A minibinder against a phage family protein from Kurthia

A methionine on one of the target's helices lay at the heart of the site, its flexible, sulfur-bearing side chain surrounded by leucine and phenylalanine from the binder. The target was a phage family protein from Kurthia, and the binder was a 75-residue minibinder that met it with its first and third helices.

Target sequence: MTLTLTVGKKEYTAKASFAFLKSIESLGQFTEQTGKVEGGLETLLQGLVQNEPTSLVDFWVAATAHNTKKEIPSRSEIESALEEHIEENGLDELFKSAYNFMRNSGFFAKKVKTFWEMFEMAETLGQTDEEKEQNKSMVEYMMKLKAEIEA

Starting binder sequence: MTMQSKLFRAFVLLRSGNVTDDDLREIGRLLDELRADLAAEAGNADDPRIQFIALFVSINSVAYEEELRRAAARS

In silico complex, binder last:
């Protein structure tokens, strides 16, 4: 099943592509603790699972980046299309479909899995019983978000 | 406060279900301090503990921005 967004009078199909990867590279944050730009995919994923609307825009900019320059929808056109869709259908469907597109994509599926696996060691990283309980609580929150968006 | 306690305090406040303006000020301060702490740990960027803290600073920052938007909509 294909994932589409109508922008103006044109329907765009989401595509997992090298253009997608290049587009989300700019989402990587300059990480003050490492001094490097990291995690564009991680940034997109955490925004989608936390229901951040700008991550929907970022997703569709990336998912349409494979089109020729004259046919690529602008960020502003994507924003307007998403606002219209939200008025008709709400936000939850949009987040779920974007996330599951990535989870089921051969391009991203392993990276989505690796993102969640990062939380598996968190409990062991605490230096005291209290820190271990705190890490567990934070990870449980993320696992709840995972369950919700994958439901 | 250690990095761990700052992180968890911000997390708890964000999940309280009733984030007040005072809470938002404290969360903002905690996240600013954490970013400075992480910058001071630049030599330890490969440490899994530092990476975990950095990840949750990012996660808490997303939640914080949402709470700021909700607060602005109420005013």
């Amino acid at each position: 099943m294909t994932l589409t967004l109508t922008v103006g009078k044109k329907e765009y199909t989401a595509k997992a592509s090298f253009a997608f990867l290049k587009s989300i590279e700019s989402l990587g944050q300059f990480t003050e603790q490492t001094g490097k730009v990291e995690g564009g995919l991680e940034t997109l994923l955490q925004g989608l699972v936390q229901n951040e609307p700008t991550s929907l825009v970022d997703f569709w900019v990336a998912a349409t980046a494979h089109n020729t320059k004259k046919e690529i929808p602008s960020r502003s056109e994507i924003e307007s299309a998403l606002e219209e869709h939200i008025e008709e259908n709400g936000l939850d469907e949009l987040f779920k479909s974007a996330y599951n597109f990535m989870r089921n994509s051969g391009f991203f599926a392993k990276k989505v899995k690796t993102f969640w696996e990062m939380f598996e060691m968190a409990e062991t990283l605490g230096q005291t019983d209290e820190e271990k309980e705190q890490n567990k609580s934070m990870v449980e929150y993320m696992m709840k978000l995972k369950a919700e968006i994958e439901a | 406060m250690t990095m761990q306690s700052k992180l968890f305090r911000a997390f708890v406040l964000l999940r309280s279900g009733n984030v007040t303006d005072d809470d938002l000020r404290e969360i903002g301060r905690l996240l600013d301090e954490l970013r400075a702490d992480l910058a001071a740990e630049a030599g330890n960027a490969d440490d899994p503990r530092i990476q975990f803290i950095a990840l949750f600073v990012s996660i808490n920052s997303v939640a914080y921005e949402e709470e700021l938007r909700r607060a602005a909509a109420r005013s």

All the complexes were modeled, and the outcomes drawn from them were predictions rather than measurements. Each round made one swap in the binder and was compared with the running best, initially the starting design.

The first round put leucine in place of Ala63, in the third helix, and predicted affinity was far lower. The alanine had only grazed the target's Gln50, and the variant could not be placed reliably on the target. There may have been too little room for a larger side chain.

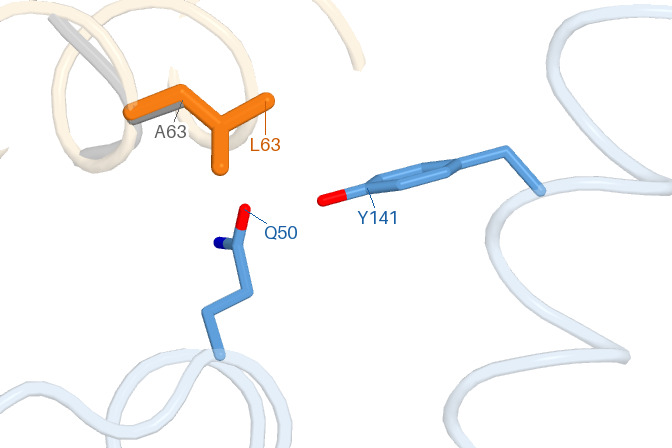
Leucine in place of Ala63, overlaid on the earlier pose near target Gln50 and Tyr141, with the old side chain gray, the new one orange and target residues blue. Throughout, dashed lines are the polar contacts of just the one model drawn; only those that persist from model to model count as bonds in the text.

Alanine in place of Leu55, in the same helix, lowered predicted affinity sharply. The leucine had rested against the target's Met118 and Phe119, and no dependable complex emerged without it. A methyl group was probably too short to cover this hydrophobic patch.

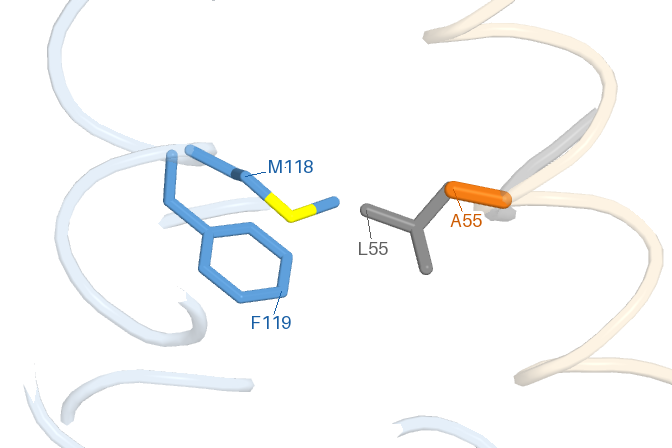
Alanine in place of Leu55, overlaid on the earlier pose beside target Met118 and Phe119.

With phenylalanine in place of Gln4, in the first helix, predicted affinity fell steeply. The glutamine had lain against the target's Glu131 and hydrogen-bonded to its Gln134 and Asn135. The variant's placement was uncertain, but a ring unable to form those bonds was plausibly a poor match for such polar neighbors.

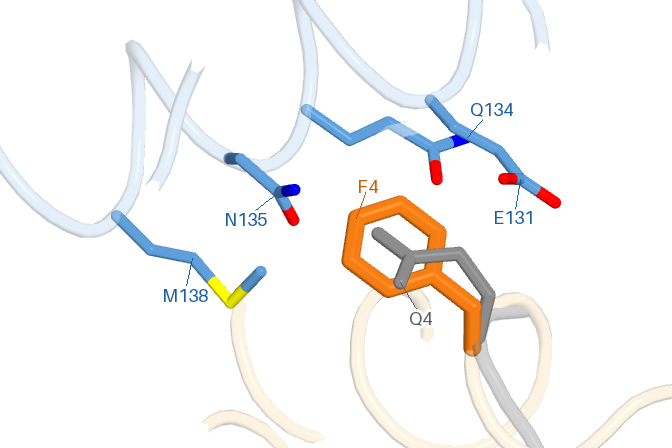
Phenylalanine in place of Gln4, overlaid on the earlier pose near target Glu131, Gln134 and Asn135.

Methionine in place of Phe11, farther along the first helix, gave much lower predicted affinity. The ring had covered the target's Ser137, Met138 and Tyr141, and the new model settled on no trustworthy arrangement. A flexible chain may have been a poor substitute for a broad, flat, nonpolar face.

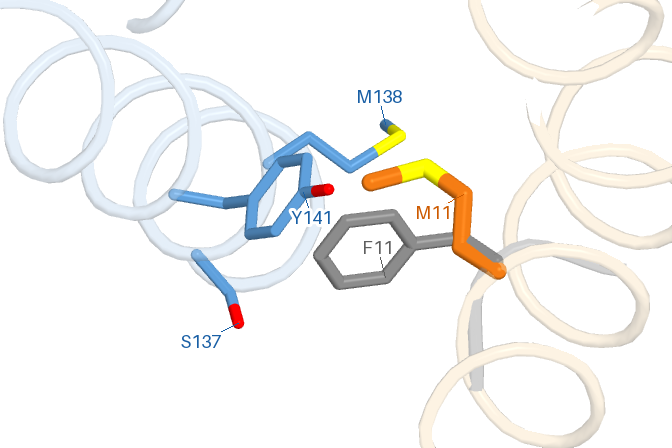
Methionine in place of Phe11, overlaid on the earlier pose with target Ser137, Met138 and Tyr141.

Next came leucine in place of Phe8, also in the first helix, and predicted affinity dropped heavily. The phenylalanine had pressed against the target's Gln134 and Met138, whereas the leucine's contacts could not be assigned with confidence. Hydrophobic character alone appeared insufficient here.

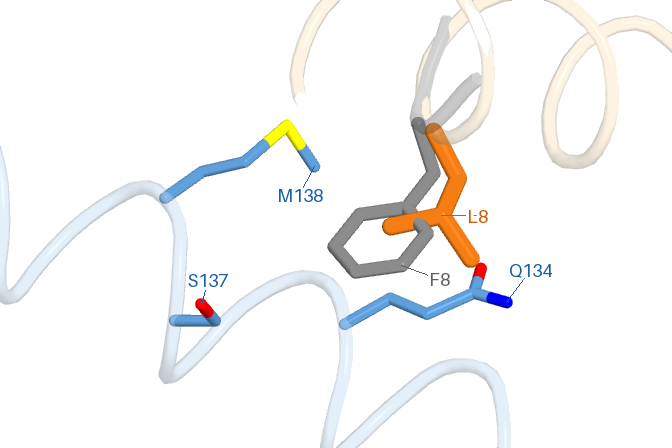
Leucine in place of Phe8, overlaid on the earlier pose beside target Gln134 and Met138.

Glutamate in place of Arg69, late in the third helix, left predicted affinity about the same. A salt bridge to the target's Glu52 disappeared, and the glutamate found no lasting partner. The bridge apparently contributed little, as often happens when water competes for the charges. The starting design remained the running best.

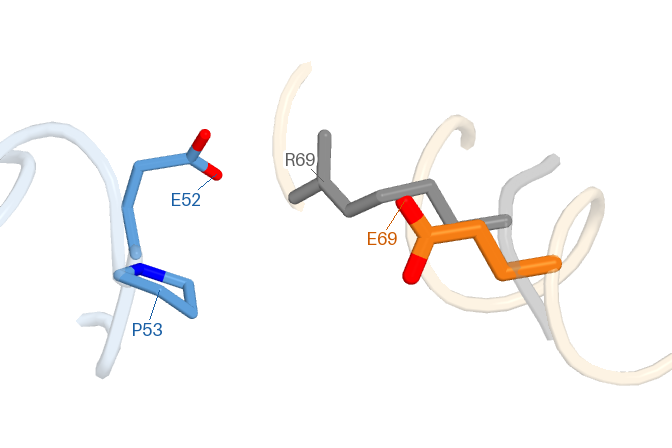
Glutamate in place of Arg69, with target Glu52 and Pro53.

Histidine in place of Arg15, in the first helix, raised predicted affinity. Both side chains lay against the target's Tyr141, but the compact ring may have suited that aromatic neighbor better. Elsewhere, the binder's Ile59 gained packing against the target's Gln50 and Tyr141 while losing a backbone hydrogen bond to its Gln46, and the binder's Glu66 no longer sat close to the like charge of target Glu52. These shifts could also have contributed. His15 was carried forward in the new running best.

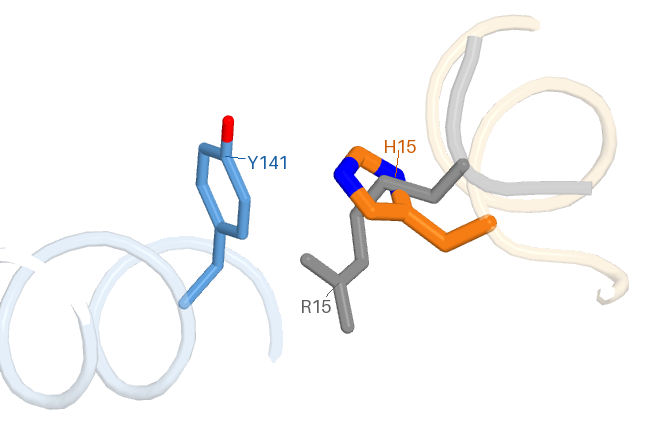
Histidine in place of Arg15, with target Tyr141.

Arginine in place of Gln4 made predicted affinity far lower. The glutamine's hydrogen bonds to the target's Gln134 and Asn135 gave way to an unresolved complex. Although target Glu131 offered an opposite charge, arginine was perhaps too long for this polar niche.

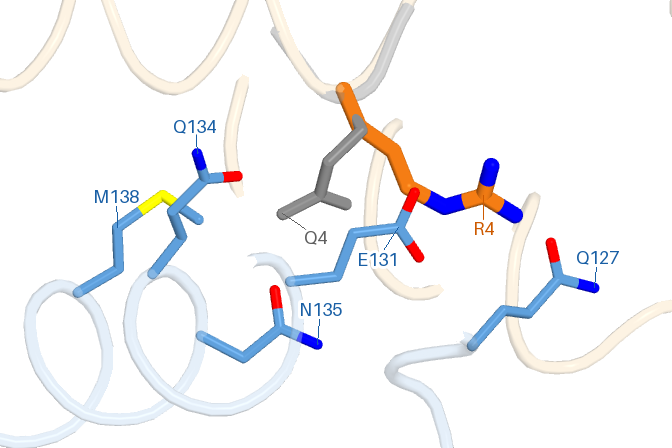
Arginine in place of Gln4, overlaid on the earlier pose near target Glu131, Gln134 and Asn135.

Isoleucine in place of Phe8 brought a large fall in predicted affinity. Without the ring against the target's Gln134 and Met138, the binder had no well-defined position. Taken with the leucine result, this suggested a need for aromatic shape.

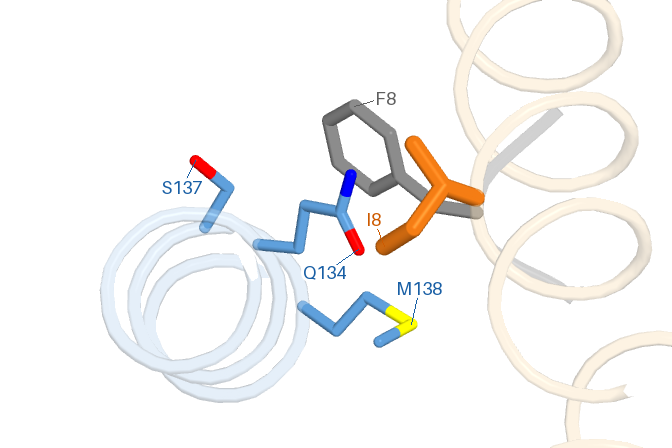
Isoleucine in place of Phe8, overlaid on the earlier pose beside target Gln134 and Met138.

The following round tried threonine in place of Phe52, in the third helix, and predicted affinity was much lower. The phenylalanine had nestled among the target's Ala122, Leu125, Asn135, Met138 and Val139. The variant yielded no reliable complex, probably because a small polar side chain could not fill this mostly hydrophobic pocket.

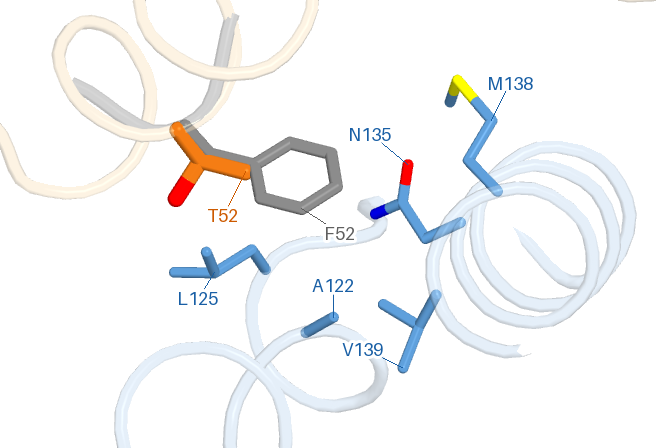
Threonine in place of Phe52, overlaid on the earlier pose among target Ala122, Leu125, Asn135, Met138 and Val139.

With histidine in place of Gln4, predicted affinity was essentially unchanged. Histidine kept the contact with the target's Glu131 and the hydrogen bonds to its Gln134 and Asn135, and also packed against those amide residues. Moderate size and hydrogen bonding together seemed to be what mattered. The running best retained Gln4.

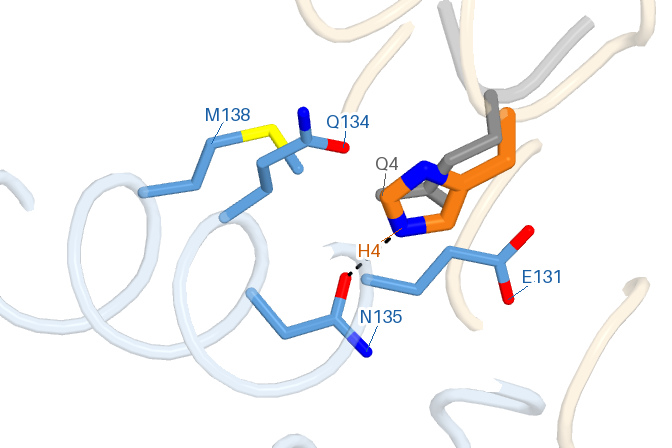
Histidine in place of Gln4, with target Glu131, Gln134 and Asn135.

Glycine in place of Glu66, in the third helix, gave higher predicted affinity. The glutamate had held no steady contact, and glycine merely brushed the target's Glu52. Elsewhere, the binder's His15 gained a hydrogen bond to target Tyr141, and its Ala42 and Pro48 met target Gln33 and Leu125, respectively, while its Ile59 and Val62 lost some packing. Glycine usually destabilizes a helix, but shedding a long, charged side chain may have let the binder settle differently. This design, with His15 and Gly66, became the running best.

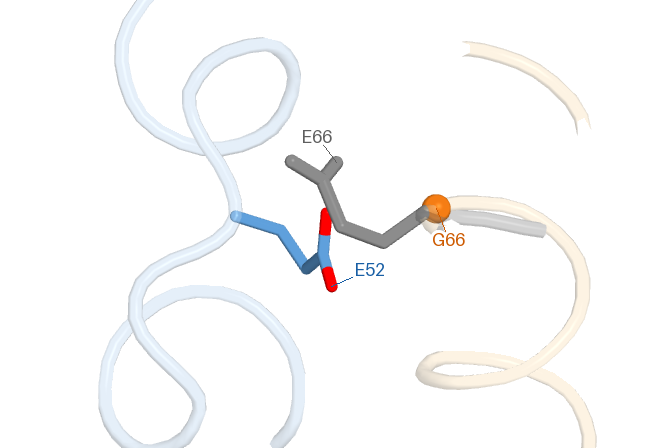
Glycine in place of Glu66 near target Glu52, with the old binder overlaid on the new pose.

Histidine in place of Phe11 sent predicted affinity far lower. The phenylalanine had leaned on the target's Met138 and Tyr141, and the variant's position was left in doubt. Since methionine had also fared badly, the site seemed to need a side chain both aromatic and nonpolar.

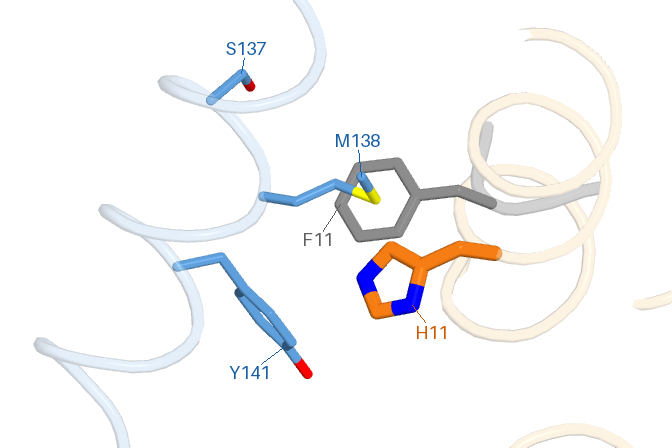
Histidine in place of Phe11, with target Ser137, Met138 and Tyr141.

Serine in place of Arg69 made little difference to predicted affinity and was not kept. In the running best, the arginine bridged to the target's Glu52 and both touched and hydrogen-bonded to its Thr54. Serine preserved none of this, again suggesting that these contacts were dispensable.

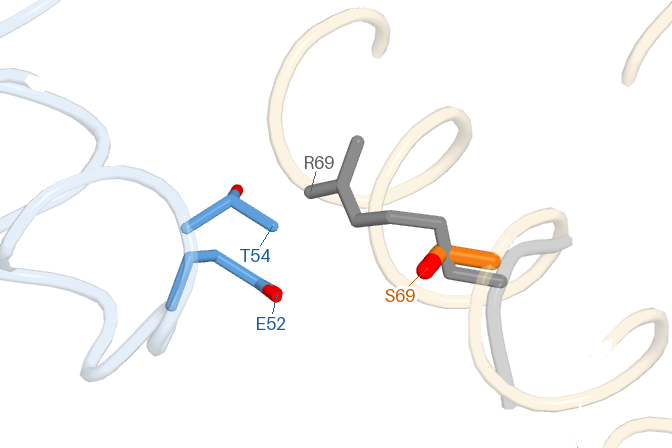
Serine in place of Arg69, with target Glu52 and Thr54.

With tyrosine in place of Ser58, midway along the third helix, predicted affinity declined greatly. Serine's hydrogen bond to the target's Gln46 was exchanged for packing against that residue and target Phe30. The binder's Val62 changed partners, its Ala42 left target Gln33, and its Arg69 lost the hydrogen bond to target Thr54. The bulky ring may have cost a useful bond and nudged the helix aside.

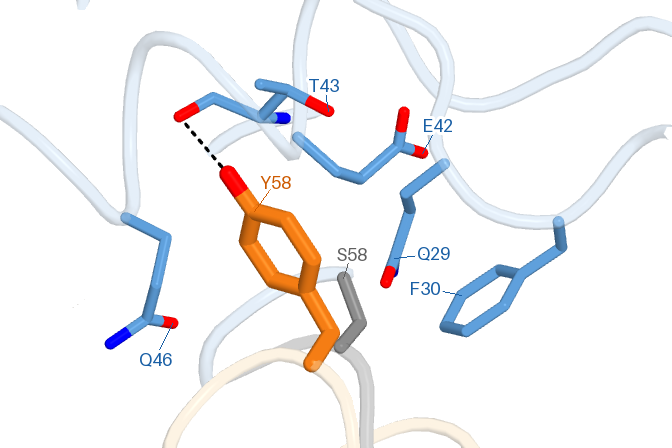
Tyrosine in place of Ser58, with target Gln29, Phe30, Glu42, Thr43 and Gln46.

Glutamate in place of Arg69 was then tried alongside His15 and Gly66, and predicted affinity held about level. The glutamate hydrogen-bonded to the target's Thr54, but the salt bridge to its Glu52 was gone. Charge at this position still seemed unimportant, and Arg69 stayed.

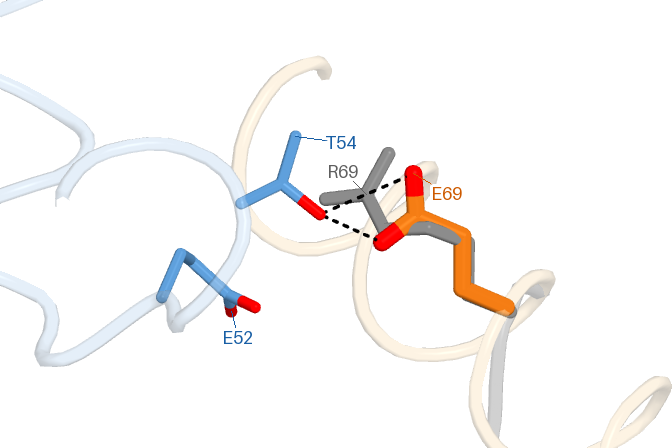
Glutamate in place of Arg69, with target Glu52 and Thr54.

Serine in place of Ala42, in a binder loop, lowered predicted affinity. Alanine had touched the target's Gln33, whereas serine made no persistent contact, and the binder's Pro48 also parted from target Leu125. The added hydroxyl may have favored water or altered the loop's shape.

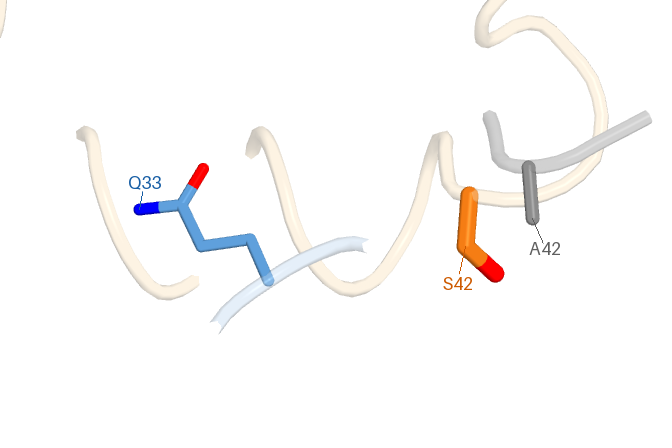
Serine in place of Ala42, with target Gln33.

Tyrosine in place of Phe8 produced about the same predicted affinity. The new ring lay against the target's Gln134 and Met138 as the old one had, although the binder's Arg49 lost touch with target Gln127. This tolerance fitted the inference that the position needed an aromatic ring. Phe8 was retained.

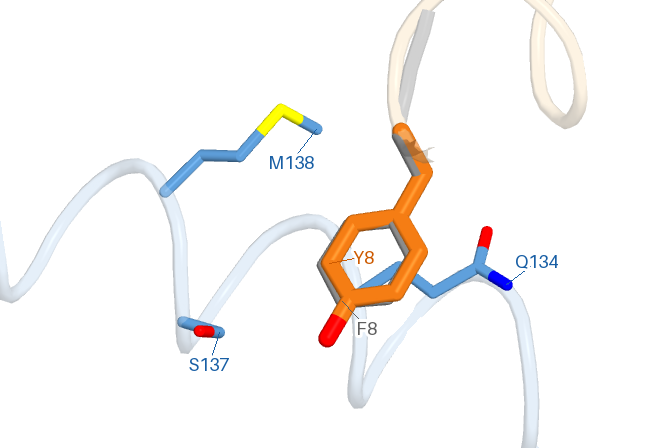
Tyrosine in place of Phe8, with target Gln134, Ser137 and Met138.

Arginine in place of Gly66 resulted in lower predicted affinity. Where glycine had skimmed the target's Glu52, arginine hydrogen-bonded to the backbone of target Gln50. However, the binder's His15 lost its hydrogen bond to target Tyr141, its Arg49 left target Gln127, and its Val62 shifted from target Gln46 to Gln50. With glutamate and arginine both ranking below glycine, bulk seemed a likelier explanation than the sign of the charge.

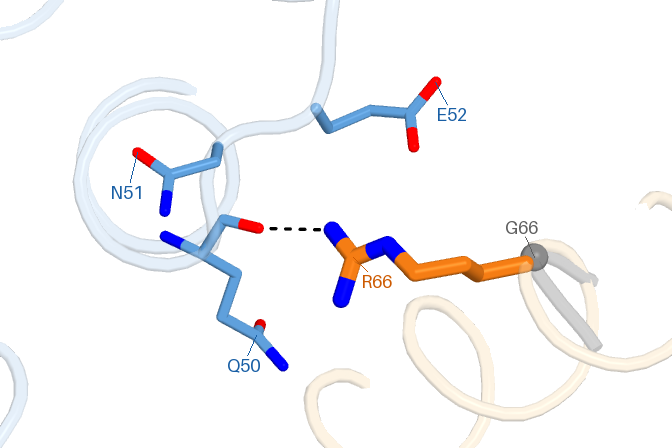
Arginine in place of Gly66 near target Gln50, Asn51 and Glu52, with the old binder overlaid on the new pose.

The best design overall carried histidine in place of Arg15 and glycine in place of Glu66. Its predicted affinity was far higher than that of the starting design, and its interface was modeled with confidence.

Final binder sequence: MTMQSKLFRAFVLLHSGNVTDDDLREIGRLLDELRADLAAEAGNADDPRIQFIALFVSINSVAYEGELRRAAARS

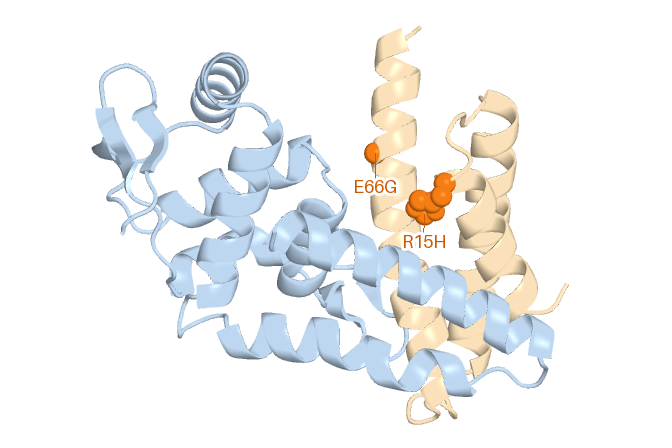
The final complex, with the target pale blue, the binder pale orange and the changed positions, His15 and Gly66, as orange spheres.

The predictions favored a binder that covered the target's Met138 and the hydrophobic surface around it. That interface rested on the binder's Phe8, Phe11, Phe52 and Leu55, accompanied by Leu7, Phe56 and Ile59, which were never varied. Position 8 accepted phenylalanine or tyrosine, position 11 preferred a nonpolar ring, and positions 52 and 55 appeared to need hydrophobic bulk.

Around this core, the models favored glutamine or histidine at binder position 4 for hydrogen bonding, histidine at 15 against target Tyr141, and serine at 58 beside target Gln46. Small residues suited binder positions 42, 63 and 66, while 69 tolerated a positive, negative or neutral side chain. The swaps to avoid, by these predictions, were those that shrank the core or removed its rings, put phenylalanine or arginine at 4, added a hydroxyl at 42, or brought bulk to 58, 63 or 66.